# Designing an antibody Fv against EthD

The target is ethyl tert-butyl ether degradation protein EthD, from Hypocreomycetidae.

Target sequence: MTTTVTVSYESGPKFDIDYYVTKHFAIVEEKWGPLGLLSWEVLQFDEGQQYQVQAILRWKSTEAFEAASANPVTQEVIADVANFTTAKPIFIKGKSAGASSAKL

Starting Fv, numbered sequentially along each chain: VH: QVQLQQPGAELVKPGASVKLSCKASGYDFDYYFMHWVKQRPGRGLEWIGRIIEIFGVTKYNEKFKSKATLTVDKPSSTAYMQLSSLTSEDSAVYYCARGNQKNYGAMDYWGQGTTVTVSS VL: QAVVTQESALTTSPGETVTLTCRSSTGAVTDDNGPNWVQEKPDHLFTGLIGGTSNRFPGVPARFSGSLIGNKAALTITGAQTEDEAIYFCALKYNGVWVFGGGTKLTVL

Computed backbone of the complex, before any changes:
Amino acid sequence: MTTTVTVSYESGPKFDIDYYVTKHFAIVEEKWGPLGLLSWEVLQFDEGQQYQVQAILRWKSTEAFEAASANPVTQEVIADVANFTTAKPIFIKGKSAGASSAKL
Amino acid sequence: QVQLQQPGAELVKPGASVKLSCKASGYDFDYYFMHWVKQRPGRGLEWIGRIIEIFGVTKYNEKFKSKATLTVDKPSSTAYMQLSSLTSEDSAVYYCARGNQKNYGAMDYWGQGTTVTVSS
Amino acid sequence: QAVVTQESALTTSPGETVTLTCRSSTGAVTDDNGPNWVQEKPDHLFTGLIGGTSNRFPGVPARFSGSLIGNKAALTITGAQTEDEAIYFCALKYNGVWVFGGGTKLTVL
């Protein structure tokens, strides 16, 4: 069963969105793709919100995410955060509770 | 300087629960692991489990899965272990130890331990 | 569950080289087991020495080294000192679960 992990960044700190989407996610794909990351999407929120950026990560399973979190390569993903923001990532794990089967 | 501060002692009654603390300083708490280890005289060391602070991901020794619960409070840089349904077998010294992710979470800095005594 | 076996006791003298070993019941010890060496001194003073087979933690004296020898993890103390008298534990990781050996009491006479 797939699992979703959201990664949120609070508003306020500088955030280099171009680096994040291109350079950071190239690292994420290289390091976490082989470990079970299936897809990602990045949302950039309007100014004045509590959060400025959120990534949505889909993993093949909860077990795959938990194993990846303990894998030494994950340090490279986390260390790269300093290259685009001083905000700390907030990780929240969840499962799909529903989705539309067709366009509305 | 890396420091892991633990209370020296806890005296508790059988059947109760206790929540042991480990306050970290001198490093960026969120980006490491925290291990918990049990030591009884003549029984060596038993690894209880660890939590990966930034993800909140836990792993337990199966022996302790129904006994121990690991949590963190990131704002206070404090790791916790709750021990439930205490018996005399739980009387021991309990250590927190920081895990270094580069070395597969190997334990580098240790607290001085909390002595838990379960007595009636 | 895997059993990790260490010598129960070893005796050495100042200036001598001594090697402590760490064996796995499941087979040869590899880097995937992430051998971790920890020193215990009185009273309950634990200090990590080596992680990831051979990586010495900051502040650990250079006389401590870690390796794989044969099918075992090894901690070598080159030029033992009287202050090295301690109990040395190894820990091996199996699918994210750590198992400690019984510890080696090293006496330096």

All structures and changes in binding described here come from computation, not from experiment.

## The CDR-H3 and CDR-H1 loops

What happens when VH alanine 106 changes to glycine? The mutation is predicted to improve binding and is carried forward. Neither residue at this CDR-H3 position makes steady contact with the target, but other contacts shift. VH Ile54 trades the target's Ile78 for Pro89, VH Phe55 reaches Trp32, and VH Gln101 leaves Gln75. Glycine's flexibility may let the loops settle differently.

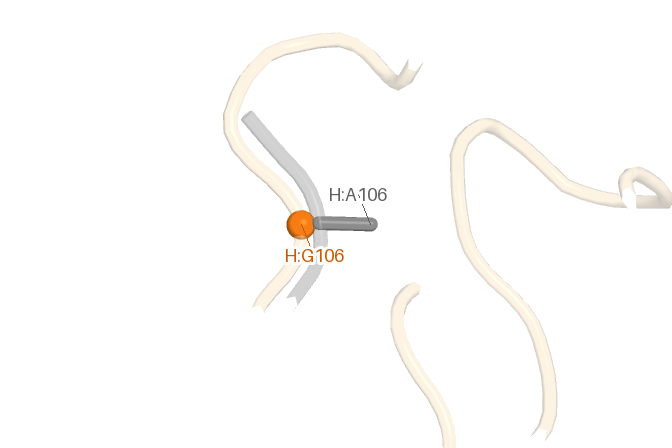
VH alanine 106 to glycine, with no target residue near enough to draw; in the close-ups, old side chains are gray, new ones orange and target residues blue. Throughout, dashed lines are the polar contacts of just the one model drawn; the discussion ignores those that don't recur across predictions.

How does the design respond to VH aspartate 28 to phenylalanine, tyrosine 31 to phenylalanine and tyrosine 104 to aspartate? It ranks far worse than the best design so far, and the mutations are dropped. In CDR-H1, Phe28 cannot make the aspartate's salt bridge to the target's Lys88, and Phe31 keeps Ile78 but loses Lys88. In CDR-H3, Asp104 only grazes the target's Pro72, where the tyrosine ring rested. Any of these losses could contribute.

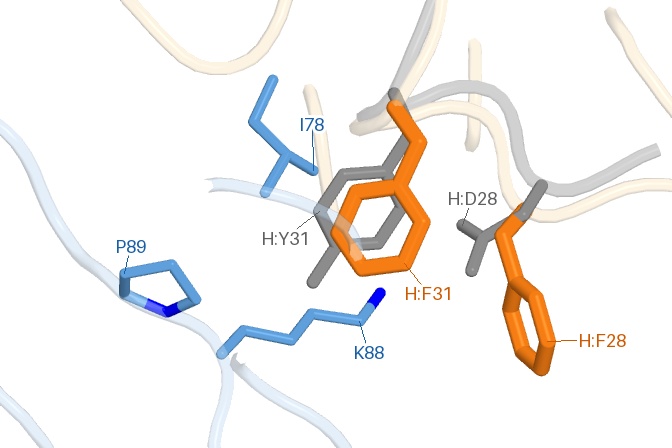
VH tyrosine 31 and aspartate 28, each changed to phenylalanine, beside target Ile78, Lys88 and Pro89.

What does VH phenylalanine 33 to leucine do? It is predicted to impair binding, so Phe33 stays. This CDR-H1 ring lies against the target's Ala70, while leucine finds no lasting contact. VH Tyr31 also loses Lys88, VH Tyr104 loses Pro72, and VH Ile54 moves from Pro89 to Ile78. The larger, flatter ring probably both reaches the target and supports the neighboring loops.

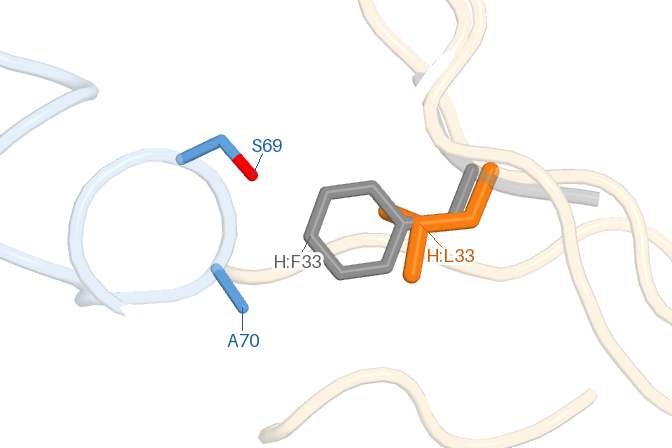
VH phenylalanine 33 to leucine, near target Ser69 and Ala70.

What follows from VH aspartate 30 to threonine, tyrosine 31 to methionine and phenylalanine 33 to glycine? The result is expected to be a much weaker binder and is set aside. Neutral Thr30 gives up a salt bridge to the target's Lys88, Met31 retains only Ile78, and Gly33 has no side chain to offer Ala70. Several CDR-H2 contacts slip too. Lost charge and lost bulk are both plausible causes, and this step cannot separate them.

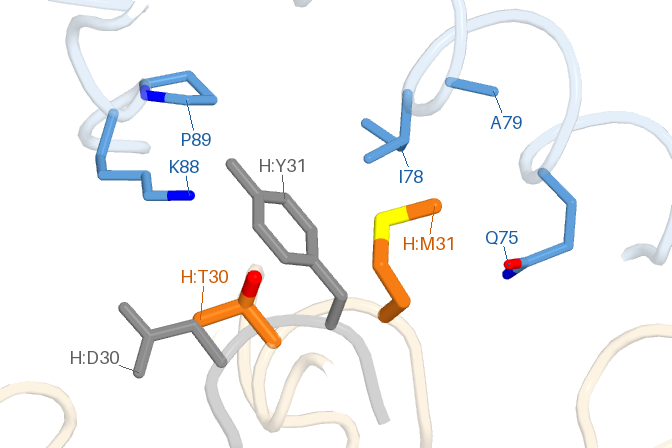
VH tyrosine 31 to methionine and aspartate 30 to threonine, with target Gln75, Ile78, Lys88 and Pro89.

## In and around CDR-H2

How does the Fv fare with VH glycine 56 to isoleucine, VH asparagine 100 to serine and VL tryptophan 98 to arginine? It ranks better and becomes the best design so far. These positions, in CDR-H2, CDR-H3 and CDR-L3 respectively, have no steady hold on the target before or after, and VH Ile54 even loses the target's Pro89. The contacts do not explain the gain, and no single mutation can take the credit.

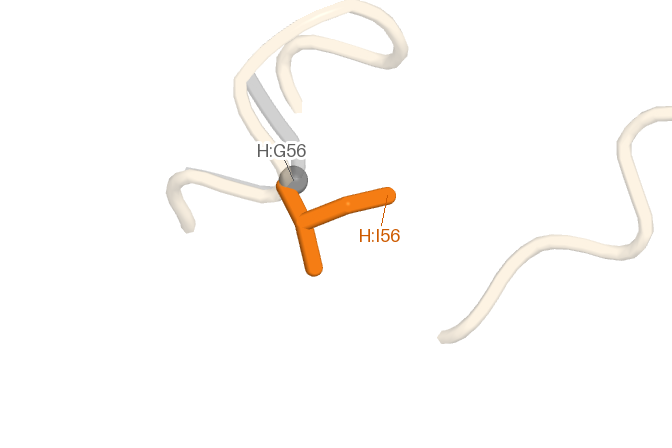
VH glycine 56 to isoleucine, with no target residue close enough to draw.

What is the effect of VH isoleucine 54 to tryptophan? This design is predicted to bind better, and Trp54 is kept. The CDR-H2 isoleucine touches only the target's Phe91, whereas tryptophan spreads across Ile78, Val81, Lys88, Pro89 and Phe91. Its broad ring system seems to cover a largely hydrophobic patch between helix and strand that isoleucine leaves open. Nearby, VH Asp30 takes over from VH Tyr31 in packing against Lys88.

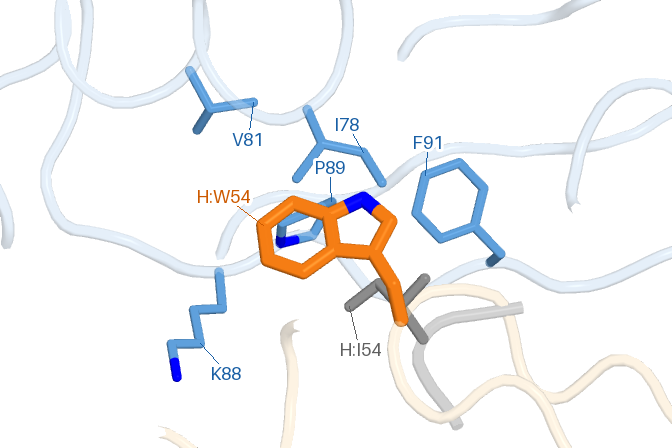
VH isoleucine 54 to tryptophan, among target Ile78, Val81, Lys88, Pro89 and Phe91.

What comes of VH phenylalanine 55 to tyrosine? The variant ranks far worse and is discarded. In the best design so far, Phe55 nestles among the target's Trp32, Phe65, Ser69, Thr74, Ile78 and Phe91. With tyrosine, the complex cannot be modelled reliably, so its contacts are unknown. A snug, mostly nonpolar pocket may offer the added hydroxyl neither room nor a hydrogen-bond partner.

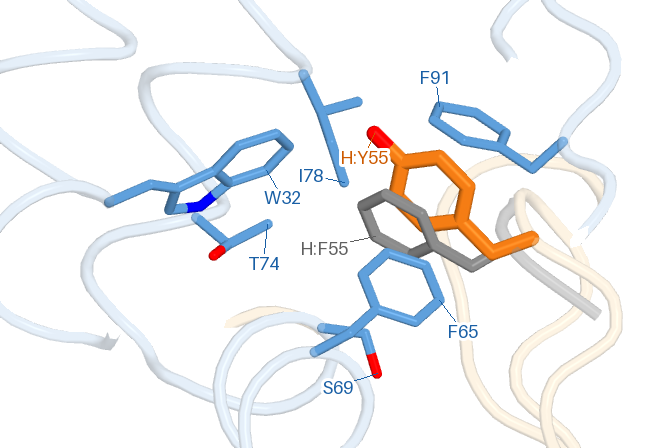
VH phenylalanine 55 to tyrosine, laid onto the earlier design's pose among target Trp32, Phe65, Ser69, Thr74, Ile78 and Phe91.

What if VH aspartate 30 changes to phenylalanine, arginine 50 to glutamate and isoleucine 52 to threonine? Together they are predicted to impair binding severely, and none is retained. Beforehand, Asp30 pairs with the target's Lys88, Arg50 brushes Ala70, and Ile52 rests on Ser69 and Ala70. Afterward, the Fv's placement is uncertain. The step removes one charge, reverses another and makes a hydrophobic contact residue smaller and more polar, so the blame cannot be divided.

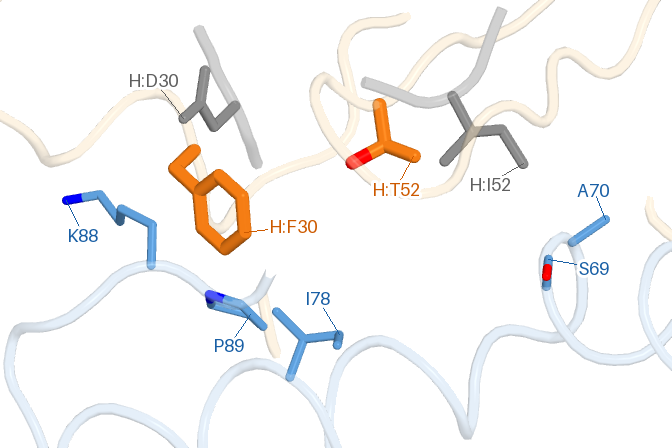
VH aspartate 30 to phenylalanine and isoleucine 52 to threonine, with target Ser69, Ala70, Ile78, Lys88 and Pro89.

Where do VH tryptophan 54 to phenylalanine, phenylalanine 55 to valine and lysine 102 to serine lead? They give a design expected to be a far weaker binder, which goes no further. Phe54 keeps the target's Ile78 and Phe91 but loses Val81, Lys88 and Pro89. Val55 holds on to just Phe65 and Phe91. In CDR-H3, Ser102 still touches Gln75, as the lysine does. The smaller CDR-H2 side chains probably underfill the hydrophobic site, though neither is tested alone.

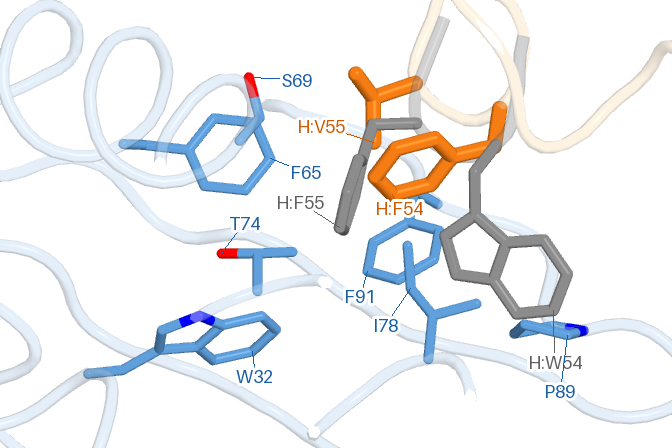
VH phenylalanine 55 to valine and tryptophan 54 to phenylalanine, with target Trp32, Phe65, Ile78, Pro89 and Phe91.

What difference does VH isoleucine 52 to leucine make? The design is predicted to bind much worse, so Ile52 remains. Isoleucine sits against the target's Ser69 and Ala70, while the leucine variant yields no dependable binding arrangement. The two residues are isomers that branch at different carbons, which suggests that shape matters here as well as hydrophobicity.

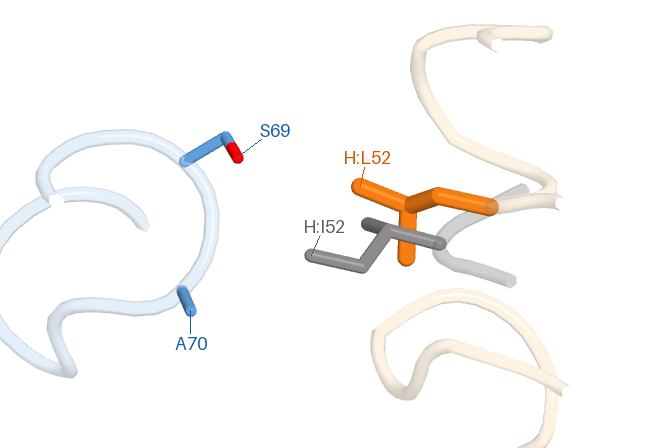
VH isoleucine 52 to leucine, beside target Ser69 and Ala70.

How does VH phenylalanine 55 to proline turn out? It ranks far below the best design so far and is dropped. The mutation removes the ring seated among the target's Trp32, Phe65 and Phe91, and no trustworthy model of the complex emerges. Proline is probably too short to fill the pocket and may also distort the loop. Together with the tyrosine and valine variants, this points to a close match between the pocket and phenylalanine.

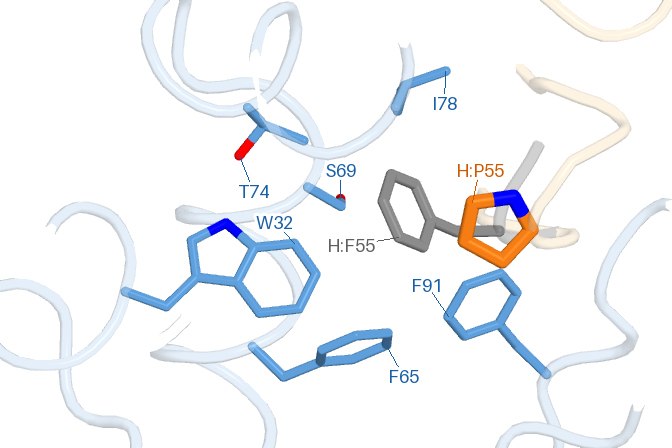
VH phenylalanine 55 to proline, laid onto the earlier design's pose with target Trp32, Phe65, Ile78 and Phe91.

What results from VH tyrosine 31 to methionine, isoleucine 52 to tryptophan and tryptophan 54 to tyrosine? A large loss of binding is predicted, and the combination is left behind. The original residues cover the target's Ile78, the Ser69–Ala70 surface and the patch around Phe91, respectively. How the variant would sit is unclear. Trp52 may crowd its site while Tyr54 covers less of its own, but their separate effects are unknown.

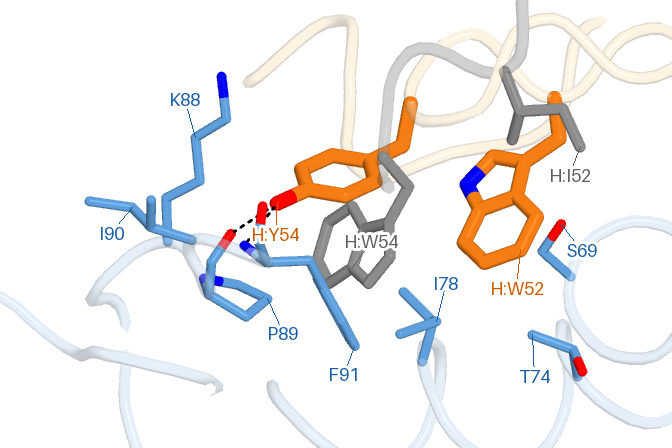
VH tryptophan 54 to tyrosine and isoleucine 52 to tryptophan, with target Ser69, Thr74, Ile78, Pro89 and Phe91.

## Polar side chains in CDR-H3 and CDR-H1

What does the design make of VH glutamine 101 to asparagine? It is expected to be a weaker binder, so Gln101 stays. In the best design so far, this CDR-H3 glutamine hydrogen-bonds to the backbone of the target's Ser69 and lies against Ala70 and Asn71. Asparagine makes only glancing contacts, and VH Phe33 loses Ala70. The same amide on a side chain one carbon shorter apparently cannot reach its partner.

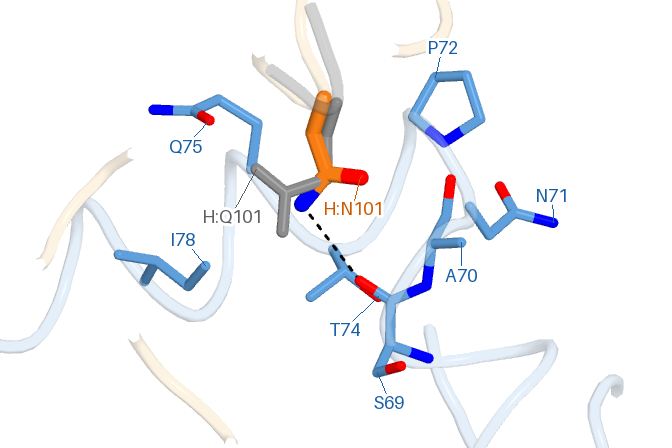
VH glutamine 101 to asparagine, near target Ser69, Ala70, Asn71, Pro72 and Gln75.

What about VH aspartate 28 to glutamate, tyrosine 31 to glutamate and tyrosine 104 to arginine? This set ranks far worse and is not adopted. The old residues supply a salt bridge to the target's Lys88 and packing against Ile78 and Pro72; the new ones leave the binding orientation in doubt. Glu28 preserves the negative charge, so placing charges against nonpolar Ile78 and Pro72 may be the greater problem, although the step does not isolate it.

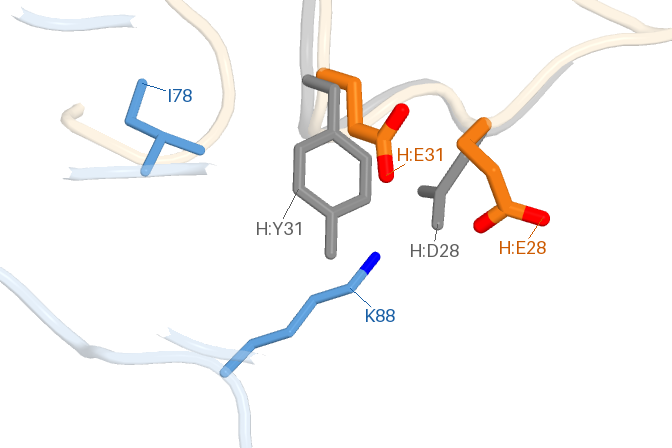
VH tyrosine 31 and aspartate 28, each changed to glutamate, laid onto the earlier design's pose beside target Ile78 and Lys88.

## CDR-H2 along the target helix

How does VH isoleucine 52 to serine affect the complex? It is predicted to impair binding greatly and is discarded. Small, polar serine loses the isoleucine's contact with the target's Ser69 and Ala70, and VH Tyr31 replaces VH Asp30 in packing against Lys88. Taken with leucine, and less directly with threonine and tryptophan, this suggests a site that suits isoleucine's particular size and branching.

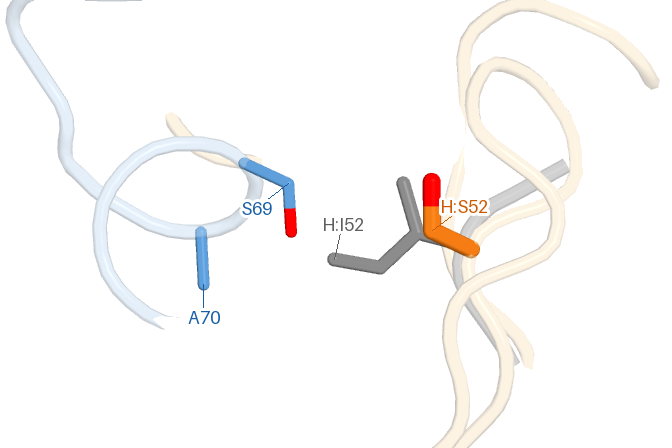
VH isoleucine 52 to serine, beside target Ser69 and Ala70.

What happens with VH valine 57 to tyrosine? The variant is predicted to bind far worse, and Val57 is kept. Valine fits against the target's Phe65 and Glu66, whereas the tyrosine variant cannot be placed on the target with any certainty. The long aromatic side chain may be too bulky this close to the helix.

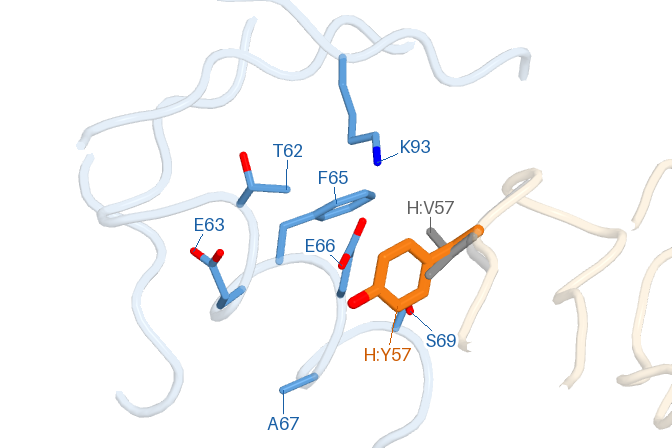
VH valine 57 to tyrosine, laid onto the earlier design's pose near target Thr62, Phe65, Glu66 and Ser69.

## What this target wants from a binder

The best design overall carries VH isoleucine 54 to tryptophan, glycine 56 to isoleucine, asparagine 100 to serine and alanine 106 to glycine, plus VL tryptophan 98 to arginine. It ranks far better than the starting Fv, and its interface is predicted with confidence.

Final sequence: VH: QVQLQQPGAELVKPGASVKLSCKASGYDFDYYFMHWVKQRPGRGLEWIGRIIEWFIVTKYNEKFKSKATLTVDKPSSTAYMQLSSLTSEDSAVYYCARGSQKNYGGMDYWGQGTTVTVSS VL: QAVVTQESALTTSPGETVTLTCRSSTGAVTDDNGPNWVQEKPDHLFTGLIGGTSNRFPGVPARFSGSLIGNKAALTITGAQTEDEAIYFCALKYNGVRVFGGGTKLTVL

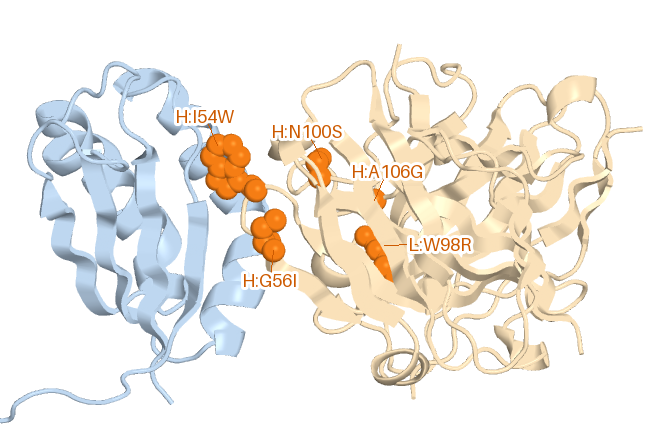
The whole final complex, with the target pale blue, the binder pale orange and the side chains that differ from the start as orange spheres.

The predictions favor an interface carried by VH, with a hydrophobic center in CDR-H2. Position 54 does best with a broad tryptophan spanning the target's Ile78, Val81, Pro89 and Phe91, and position 55 with phenylalanine in the pocket by Trp32 and Phe65. Beside them, compact, branched Ile52 and Val57 suit the target's helix.

Around that center, the predictions favor VH Phe33 against the target's Ala70 and VH Gln101 reaching the Ser69 backbone. Acidic VH Asp28 and Asp30 at Lys88, VH Tyr31 on Ile78 and VH Tyr104 on Pro72 also look worth keeping, though they are changed only in combinations. Room for improvement appears at positions without steady target contact, such as VH 106.

The predictions argue against adding a hydroxyl or losing the aromatic ring at VH 55, reshaping Ile52, enlarging Val57, and shrinking Phe33 or Gln101. Less directly, they discourage removing the acids near the target's Lys88 or setting charges against its nonpolar surface.